# Substitutions in a minibinder against an ABM domain-containing protein

The target was an ABM domain-containing protein.

Target sequence: MTSTLSRFLALGAFAAFTATSCAQTESDTAIYMLNTLPISEQAIDDFLPVMQNNAQNSREEEGNITFEVFMNEDGSSTIYLFEEWESAEALEEHMETPHLQAVAAVVGDAFVEGQRETSLRLNRLTDDTPPAPVSTPGRNAKCSGHFRCEA

Starting binder sequence: MPEEIVEKIKEKFGLSIRADFSYDPERNVFVLELETSRIDEEKLLEFINVYLGIRDYLREQGYSRRAIRLFMLRRIFL

Predicted starting complex, target first:
Amino acid sequence: MTSTLSRFLALGAFAAFTATSCAQTESDTAIYMLNTLPISEQAIDDFLPVMQNNAQNSREEEGNITFEVFMNEDGSSTIYLFEEWESAEALEEHMETPHLQAVAAVVGDAFVEGQRETSLRLNRLTDDTPPAPVSTPGRNAKCSGHFRCEA
Amino acid sequence: MPEEIVEKIKEKFGLSIRADFSYDPERNVFVLELETSRIDEEKLLEFINVYLGIRDYLREQGYSRRAIRLFMLRRIFL
Repeated sequence: MTSTLSRFLALGAFAAFTATSCAQTESDTAIYMLNTLPISEQAIDDFLPVMQNNAQNSREEEGNITFEVFMNEDGSSTIYLFEEWESAEALEEHMETPHLQAVAAVVGDAFVEGQRETSLRLNRLTDDTPPAPVSTPGRNAKCSGHFRCEA
Repeated sequence: MPEEIVEKIKEKFGLSIRADFSYDPERNVFVLELETSRIDEEKLLEFINVYLGIRDYLREQGYSRRAIRLFMLRRIFL
């Protein structure tokens, strides 16, 4: 339970999984992440090539299942990362790669002033674990994307 | 048979963004193809939910978690 929120820099959060004790959840070794990076308009042109190189090389890592980069439609430079890794060990290996370290070297200075990465741990649909009720009910994970919804 | 699975998945799942779902027999993988990598947060969460749902369905059919691939027609480049 320690340090689920020890993400001071976007890439620091990956180090939290060095505690390979992900054996906590018996049927789930995969790590699913949605990371939101509020990249400043000033920094995006310099940052995006570095992130795209990271994504391309991350997809070649044996332990990576998914690594996709999205940008918000609203004209901002906010980037979303959807990531899936086979295990905590896969993340440990990823944290040591040159392509991730290249992002780590620049990302802290690329954020909108006073902002930083936020992360969302995604629940798998087959877990039958509904997300906690939210004030915006239209974002219930079990109800999104035309899945059958329960109360 | 992969083609029956594709049709079943198209019946069970849908997205508010333009996407296509198919099977690539040369690589023996299913492909979820998105029109673009520009997306708002609500549509992104919908997409992730559907993607994981499709992947869970494929696992029930005996496929590995790597049997589905994401493809984006227009990845972000500057």

All structures and effects on binding described here came from computation, not from experiment.

## Trial 1: E41L/R55K

The E41L/R55K mutant showed greatly diminished predicted binding. In the starting binder's second helix, Glu41 rested against target Tyr80, while Arg55 hydrogen-bonded to target Tyr32 and formed a salt bridge with target Glu84. The variant could not be placed reliably on the target, and neither change could be singled out.

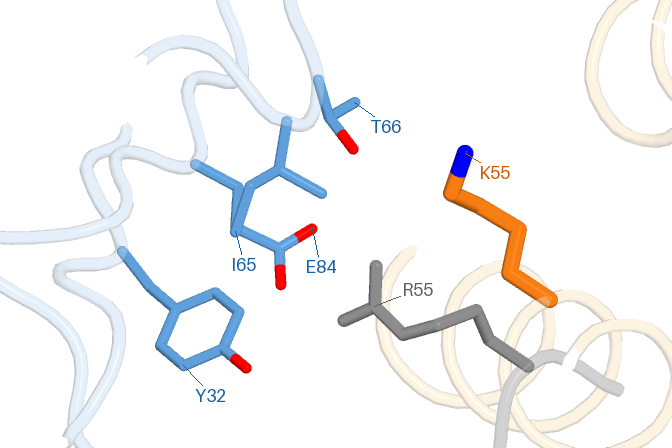
R55K is shown with the old side chain in gray, the new one in orange, and target Tyr32, Ile65, Thr66 and Glu84 in blue. In every panel, a dashed line is a polar contact in that particular model; the discussion ignores those that don't recur across predictions.

## Trial 2: D40Y/D56E

The D40Y/D56E variant was predicted to be a severely impaired binder. Binder Asp40, in a loop, lay near the like-charged target Glu73, and binder Asp56, in the second helix, had no stable partner. Although tyrosine removed a possible repulsion, no dependable complex emerged, which the earlier contacts did not explain.

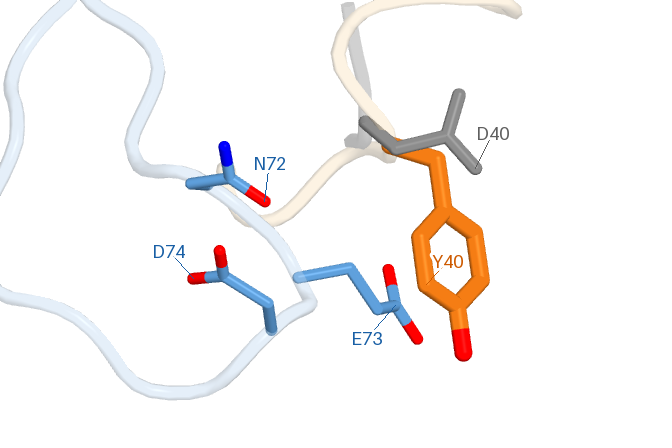
D40Y is shown with target Asn72, Glu73 and Asp74.

## Trial 3: L45P/R66L

Following L45P/R66L, the binder was expected to bind far more weakly. Its Leu45 had touched target Arg139, and its loop residue Arg66 had paired with target Glu86 and hydrogen-bonded to the target backbone at Glu62 and Asn64. The variant's placement was uncertain. Proline could have distorted the second helix, and leucine could not reproduce arginine's polar bonds.

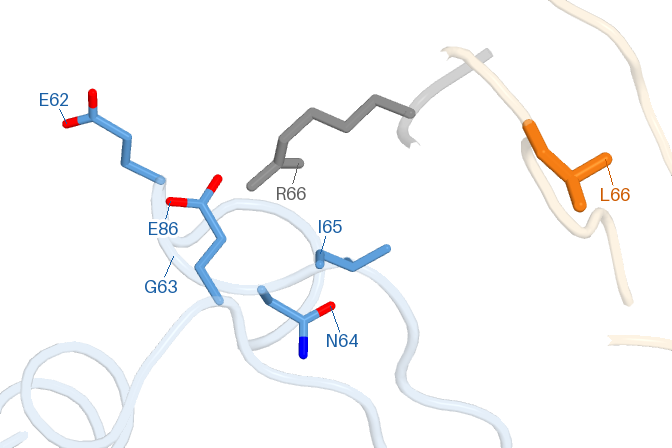
R66L is overlaid on the earlier pose, with target Glu62, Asn64 and Glu86.

## Trial 4: L52F/F71R

The predicted effect of L52F/F71R on binding was favorable, and this variant replaced the starting design as the current lead. In the binder's second helix, Phe52 kept leucine's contact with target Tyr32 and also reached target Leu122. Binder position 71, in the third strand, had no lasting contact before or after. Binder Arg59 also ceased to sit near target Arg124. Fuller packing by the larger ring plausibly helped, but the changes were not tested separately.

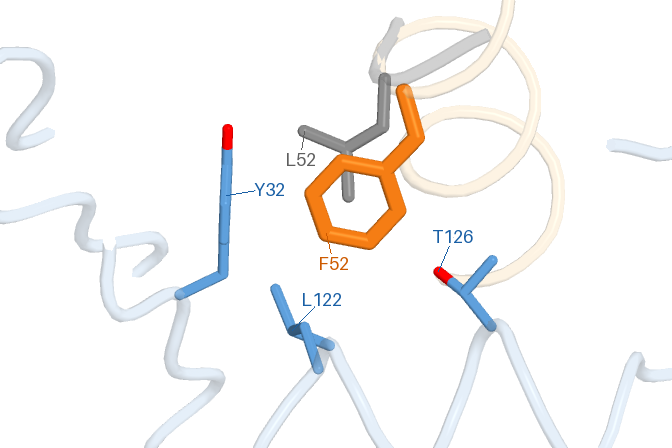
L52F is shown with target Tyr32, Leu122 and Thr126, with the old binder overlaid on the new pose.

## Trial 5: L15M/R66K

Modelled binding was sharply diminished in the L15M/R66K mutant. Binder Lys66 kept the salt bridge to target Glu86 but lost arginine's packing and its hydrogen bonds to the target backbone at Glu62 and Asn64. The binder shifted, and its Arg75 lost a salt bridge to target Glu68. Since binder loop position 15 engaged nothing steadily, the result suggested that charge alone could not replace arginine's branched hydrogen-bonding group.

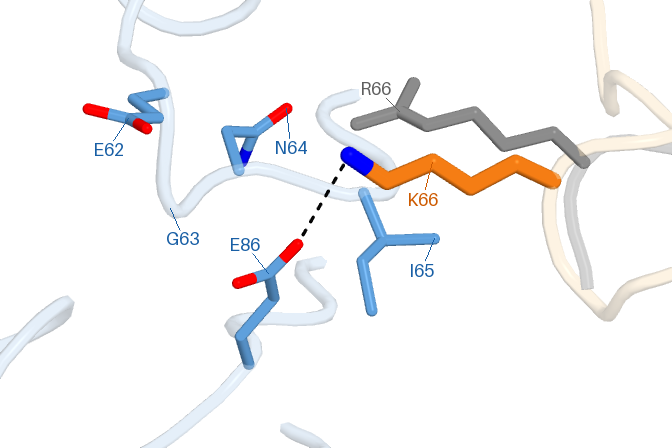
R66K is shown with target Glu62, Asn64, Ile65 and Glu86.

## Trial 6: I48N/R65V

I48N/R65V yielded a much poorer predicted binder. Binder Ile48, in the second helix, had nestled against target Phe82 and Leu122, and binder loop residue Arg65 against target Ile65. No trustworthy binding mode remained. Placing a polar amide in a hydrophobic patch was a likely cost, although shortening residue 65 may have contributed.

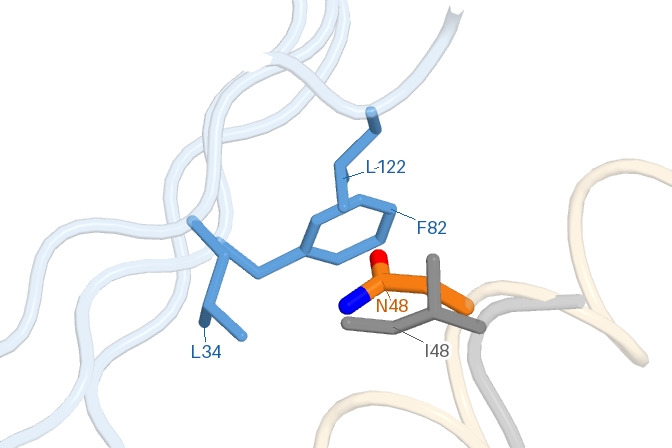
I48N is overlaid on the earlier pose, with target Leu34, Phe82 and Leu122.

## Trial 7: L32V/I54N

After L32V/I54N, computed binding was far weaker. Neither binder Leu32, in the second strand, nor binder Ile54, in the second helix, had consistently touched the target, yet the variant found no well-defined position. Disruption of the binder's own hydrophobic packing was one possible cause.

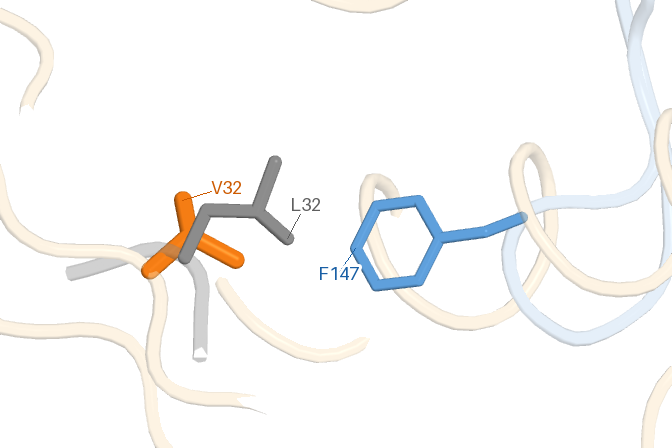
L32V is overlaid on the earlier pose, with target Phe147.

## Trial 8: L15Q/I39R

The effect of L15Q/I39R on predicted binding was highly detrimental. Of these binder loop residues, only Ile39 had engaged the target, lying against Phe70 and forming a backbone-to-backbone hydrogen bond with Met71. The new complex was too uncertain to interpret, but a charged side chain probably suited that nonpolar contact poorly.

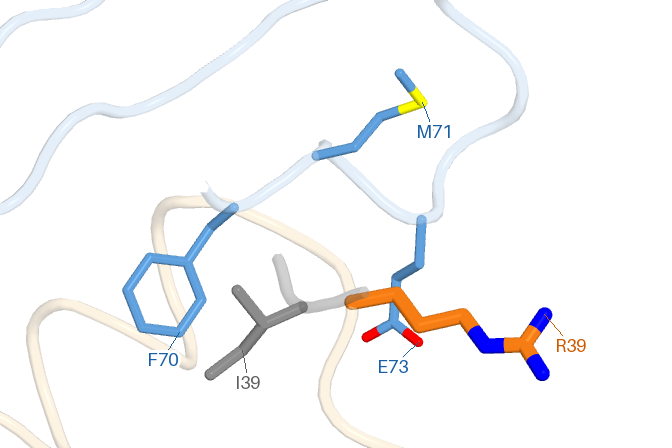
I39R is overlaid on the earlier pose, with target Phe70, Met71 and Glu73.

## Trial 9: F13H/S37Y

The F13H/S37Y mutant had greatly reduced predicted binding. In the binder's loops, position 13 had no persistent contact, while Tyr37 kept serine's backbone hydrogen bond to target Met71 and added packing against it. However, the binder moved and its Phe52 left target Leu122, so accommodating the bulky ring may have cost packing elsewhere.

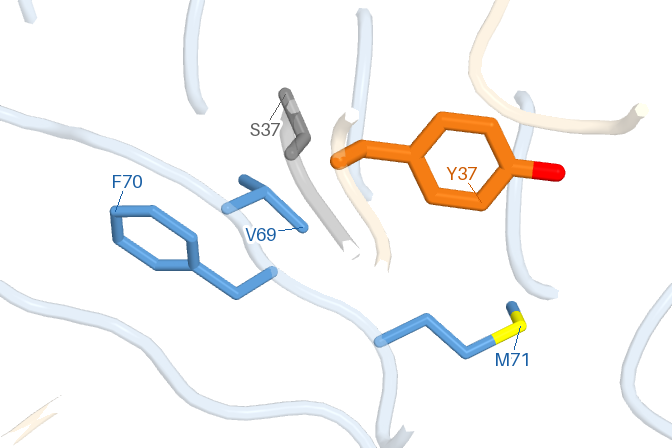
S37Y is shown with target Val69, Phe70 and Met71.

## Trial 10: L15I/N49S

The L15I/N49S variant was an impaired binder in the prediction. Neither binder position had held a stable contact in the current lead. The pose moved, and binder Ser49, in the second helix, only grazed target Ser144 and His146. These contacts offered no clear explanation.

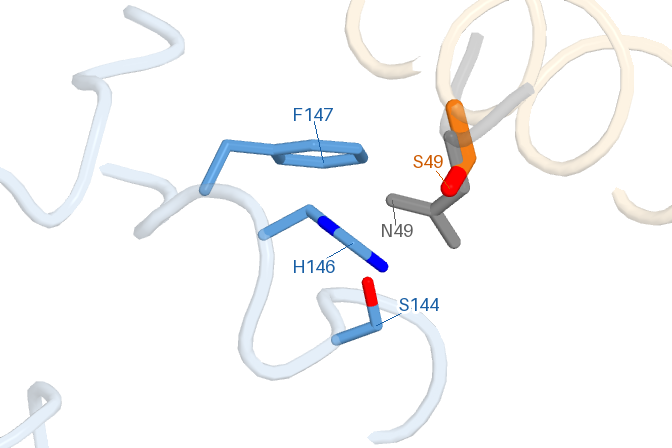
N49S is shown with target Ser144, His146 and Phe147, with the old binder overlaid on the new pose.

## Trial 11: E11V/R59E

Following E11V/R59E, the binder was predicted to bind more weakly. These positions, in its first and second helices, lacked steady target partners before and after. The binder nevertheless shifted, separating its Phe52 from target Leu122 and its Ile76 from target Met71. The effect appeared indirect.

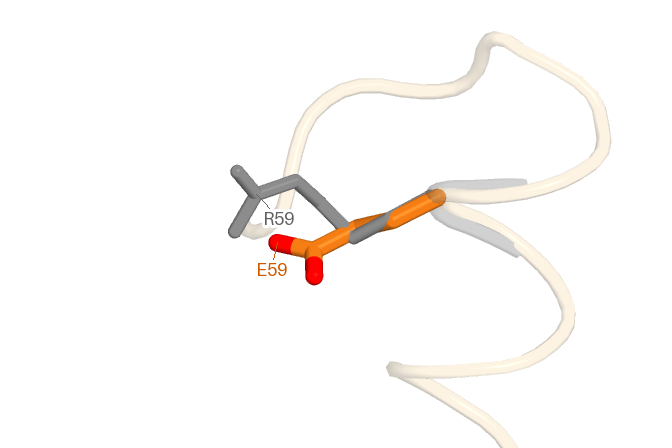
R59E is shown with the old binder overlaid on the new pose and no target residue near enough to draw.

## Trial 12: N49S/R55Q

The computed effect of N49S/R55Q was favorable, and the variant became the current lead. In a shifted pose, binder Ser49 hydrogen-bonded to the backbone of target His146 and touched target Phe147. Binder Gln55 exchanged arginine's bond to target Tyr32 and salt bridge with target Glu84 for hydrogen bonds to target Glu84 and Arg124. A neutral amide may have fitted better between these opposite charges. N49S had also appeared in the unfavorable trial 10, which pointed toward R55Q without isolating it.

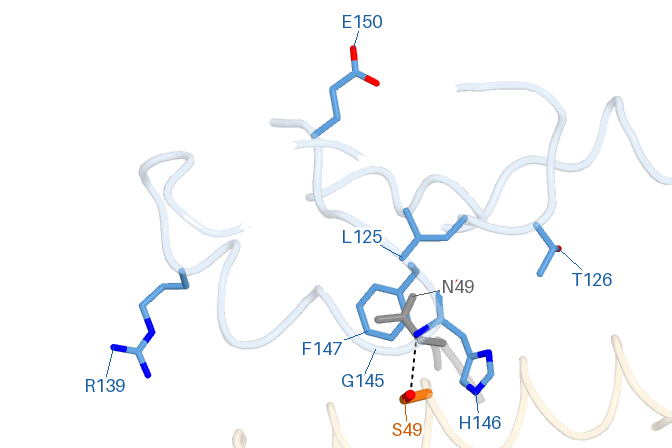
N49S is shown with target residues including Gly145, His146 and Phe147.

## Trial 13: I68F/L78Q

Predicted binding was enhanced in the I68F/L78Q mutant, which was carried forward as the current lead. Neither binder position 68, in the third strand, nor terminal position 78 held a stable contact before or after. Elsewhere, binder Ile39 gained a backbone hydrogen bond to target Glu73, and binder Phe47 settled against target Phe70 and Phe82, while binder Glu41 and Phe52 lost contacts. The benefit seemed to arise from an indirect adjustment.

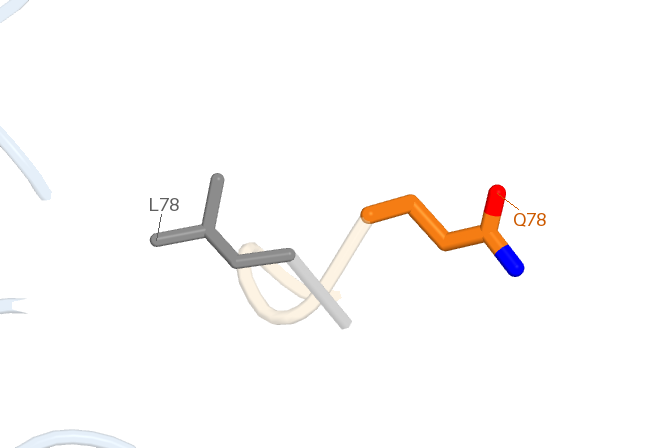
L78Q is shown with the old binder overlaid on the new pose and no target residue within drawing range.

## Trial 14: F47H/M72S

F47H/M72S produced a binder predicted to be severely impaired. In its second helix, His47 lost phenylalanine's packing against target Phe70 and Phe82. In its third strand, Ser72 still touched target Phe70 and replaced methionine's packing against target Glu68 with hydrogen bonds. Binder Tyr51 also lost its bond to target Thr66. The new polar contacts apparently could not offset these losses.

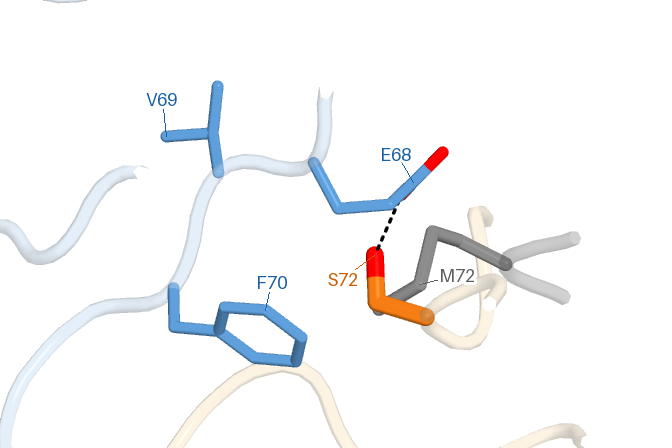
M72S is shown with target Glu68, Val69 and Phe70.

## Trial 15: L34K/R59V

With L34K/R59V, expected binding became far weaker. Binder Leu34, in the second strand, had rested on target Phe70, which lysine scarcely reached. Binder Val59 lost arginine's hydrogen bond to target Ser27, and binder Phe47 left target Phe70 and Phe82. Introducing a charge beside this aromatic patch was a plausible cause.

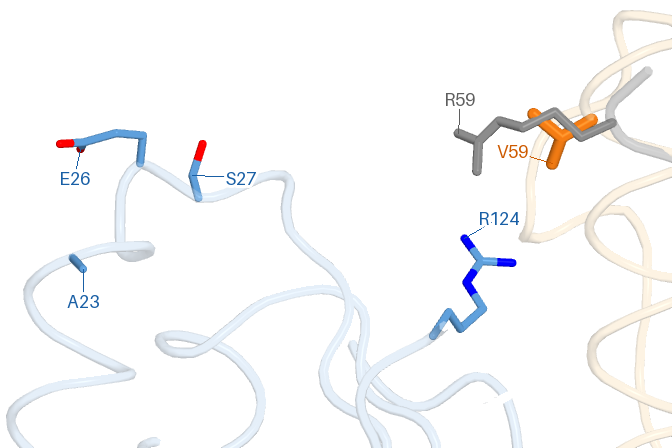
R59V is shown with target Ala23, Glu26, Ser27 and Arg124.

## Trial 16: L44R/R59Y

The modelled effect of L44R/R59Y was strongly detrimental. Binder Leu44, in the second helix, had contacted target Leu34, Phe70 and Tyr80, whereas arginine retained only Tyr80. Binder Tyr59 lacked the bond to target Ser27, and the pose shifted, pulling binder Phe52 off target Leu122 and Phe147. Again, charge appeared poorly tolerated on the hydrophobic surface.

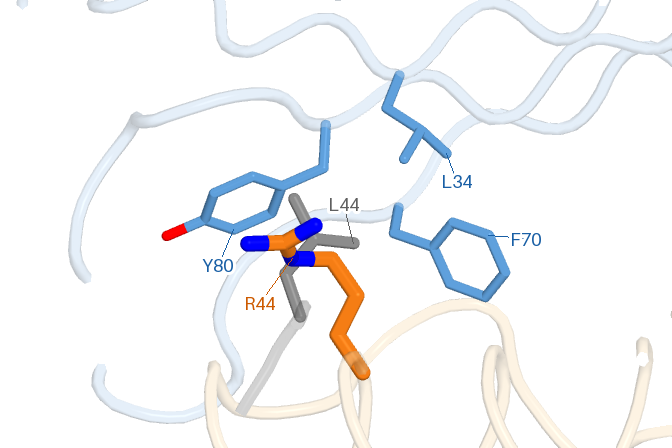
L44R is shown with target Leu34, Phe70 and Tyr80.

## Trial 17: E41F/R59F

Predicted binding was roughly preserved in the E41F/R59F mutant, and the current lead was retained. Binder Glu41 had only brushed target Tyr80, whereas phenylalanine packed against target Leu34 and Tyr80. Binder Phe59 lost both the bond to target Ser27 and the like-charge proximity to target Arg124. Gains and losses may have cancelled, or both positions may have mattered little.

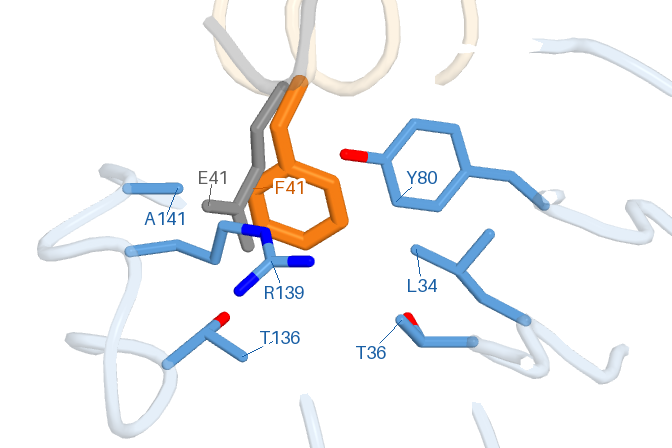
E41F is shown with target residues including Leu34, Thr36 and Tyr80.

## The design with N49S/L52F/R55Q/I68F/F71R/L78Q

The best design combined the changes from trials 4, 12 and 13. Its predicted binding was far better than that of the starting design, and its interface was modelled with confidence.

Final binder sequence: MPEEIVEKIKEKFGLSIRADFSYDPERNVFVLELETSRIDEEKLLEFISVYFGIQDYLREQGYSRRAFRLRMLRRIFQ

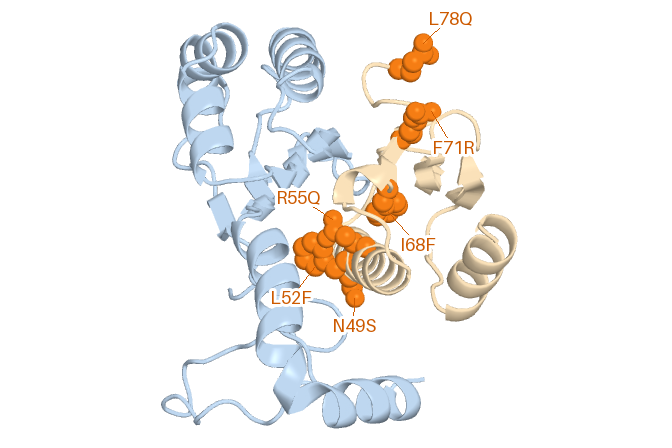
The final complex is shown with the target in pale blue, the binder in pale orange and the changed side chains as orange spheres.

## What the predictions favored

The predictions favored hydrophobic coverage of the target's strands, particularly Leu34, Phe70, Tyr80, Phe82 and Leu122. The binder supplied this through aliphatic Leu34, Ile39, Leu44, Ile48 and Met72, and aromatic Phe47, Tyr51 and Phe52.

Around that patch, the favored design used specific polar contacts. Binder residues 37 and 39 paired their backbones with the target's at Met71 and Glu73, and binder Gln55 bonded to target Tyr32, Glu84 and Arg124. Binder Arg65, Arg66 and Arg75 met target Glu84, Glu86 and Glu68, respectively, with Arg66 also gripping the target backbone.

The predictions disfavored variants with charged or polar residues at binder positions 34, 39, 44, 47 or 48, proline in the second helix, tyrosine at 37, or lysine or leucine at 66. Changes away from the interface accompanied both gains and losses, so they could not be assumed harmless. Because every trial paired two changes, these preferences for individual positions remained inferences.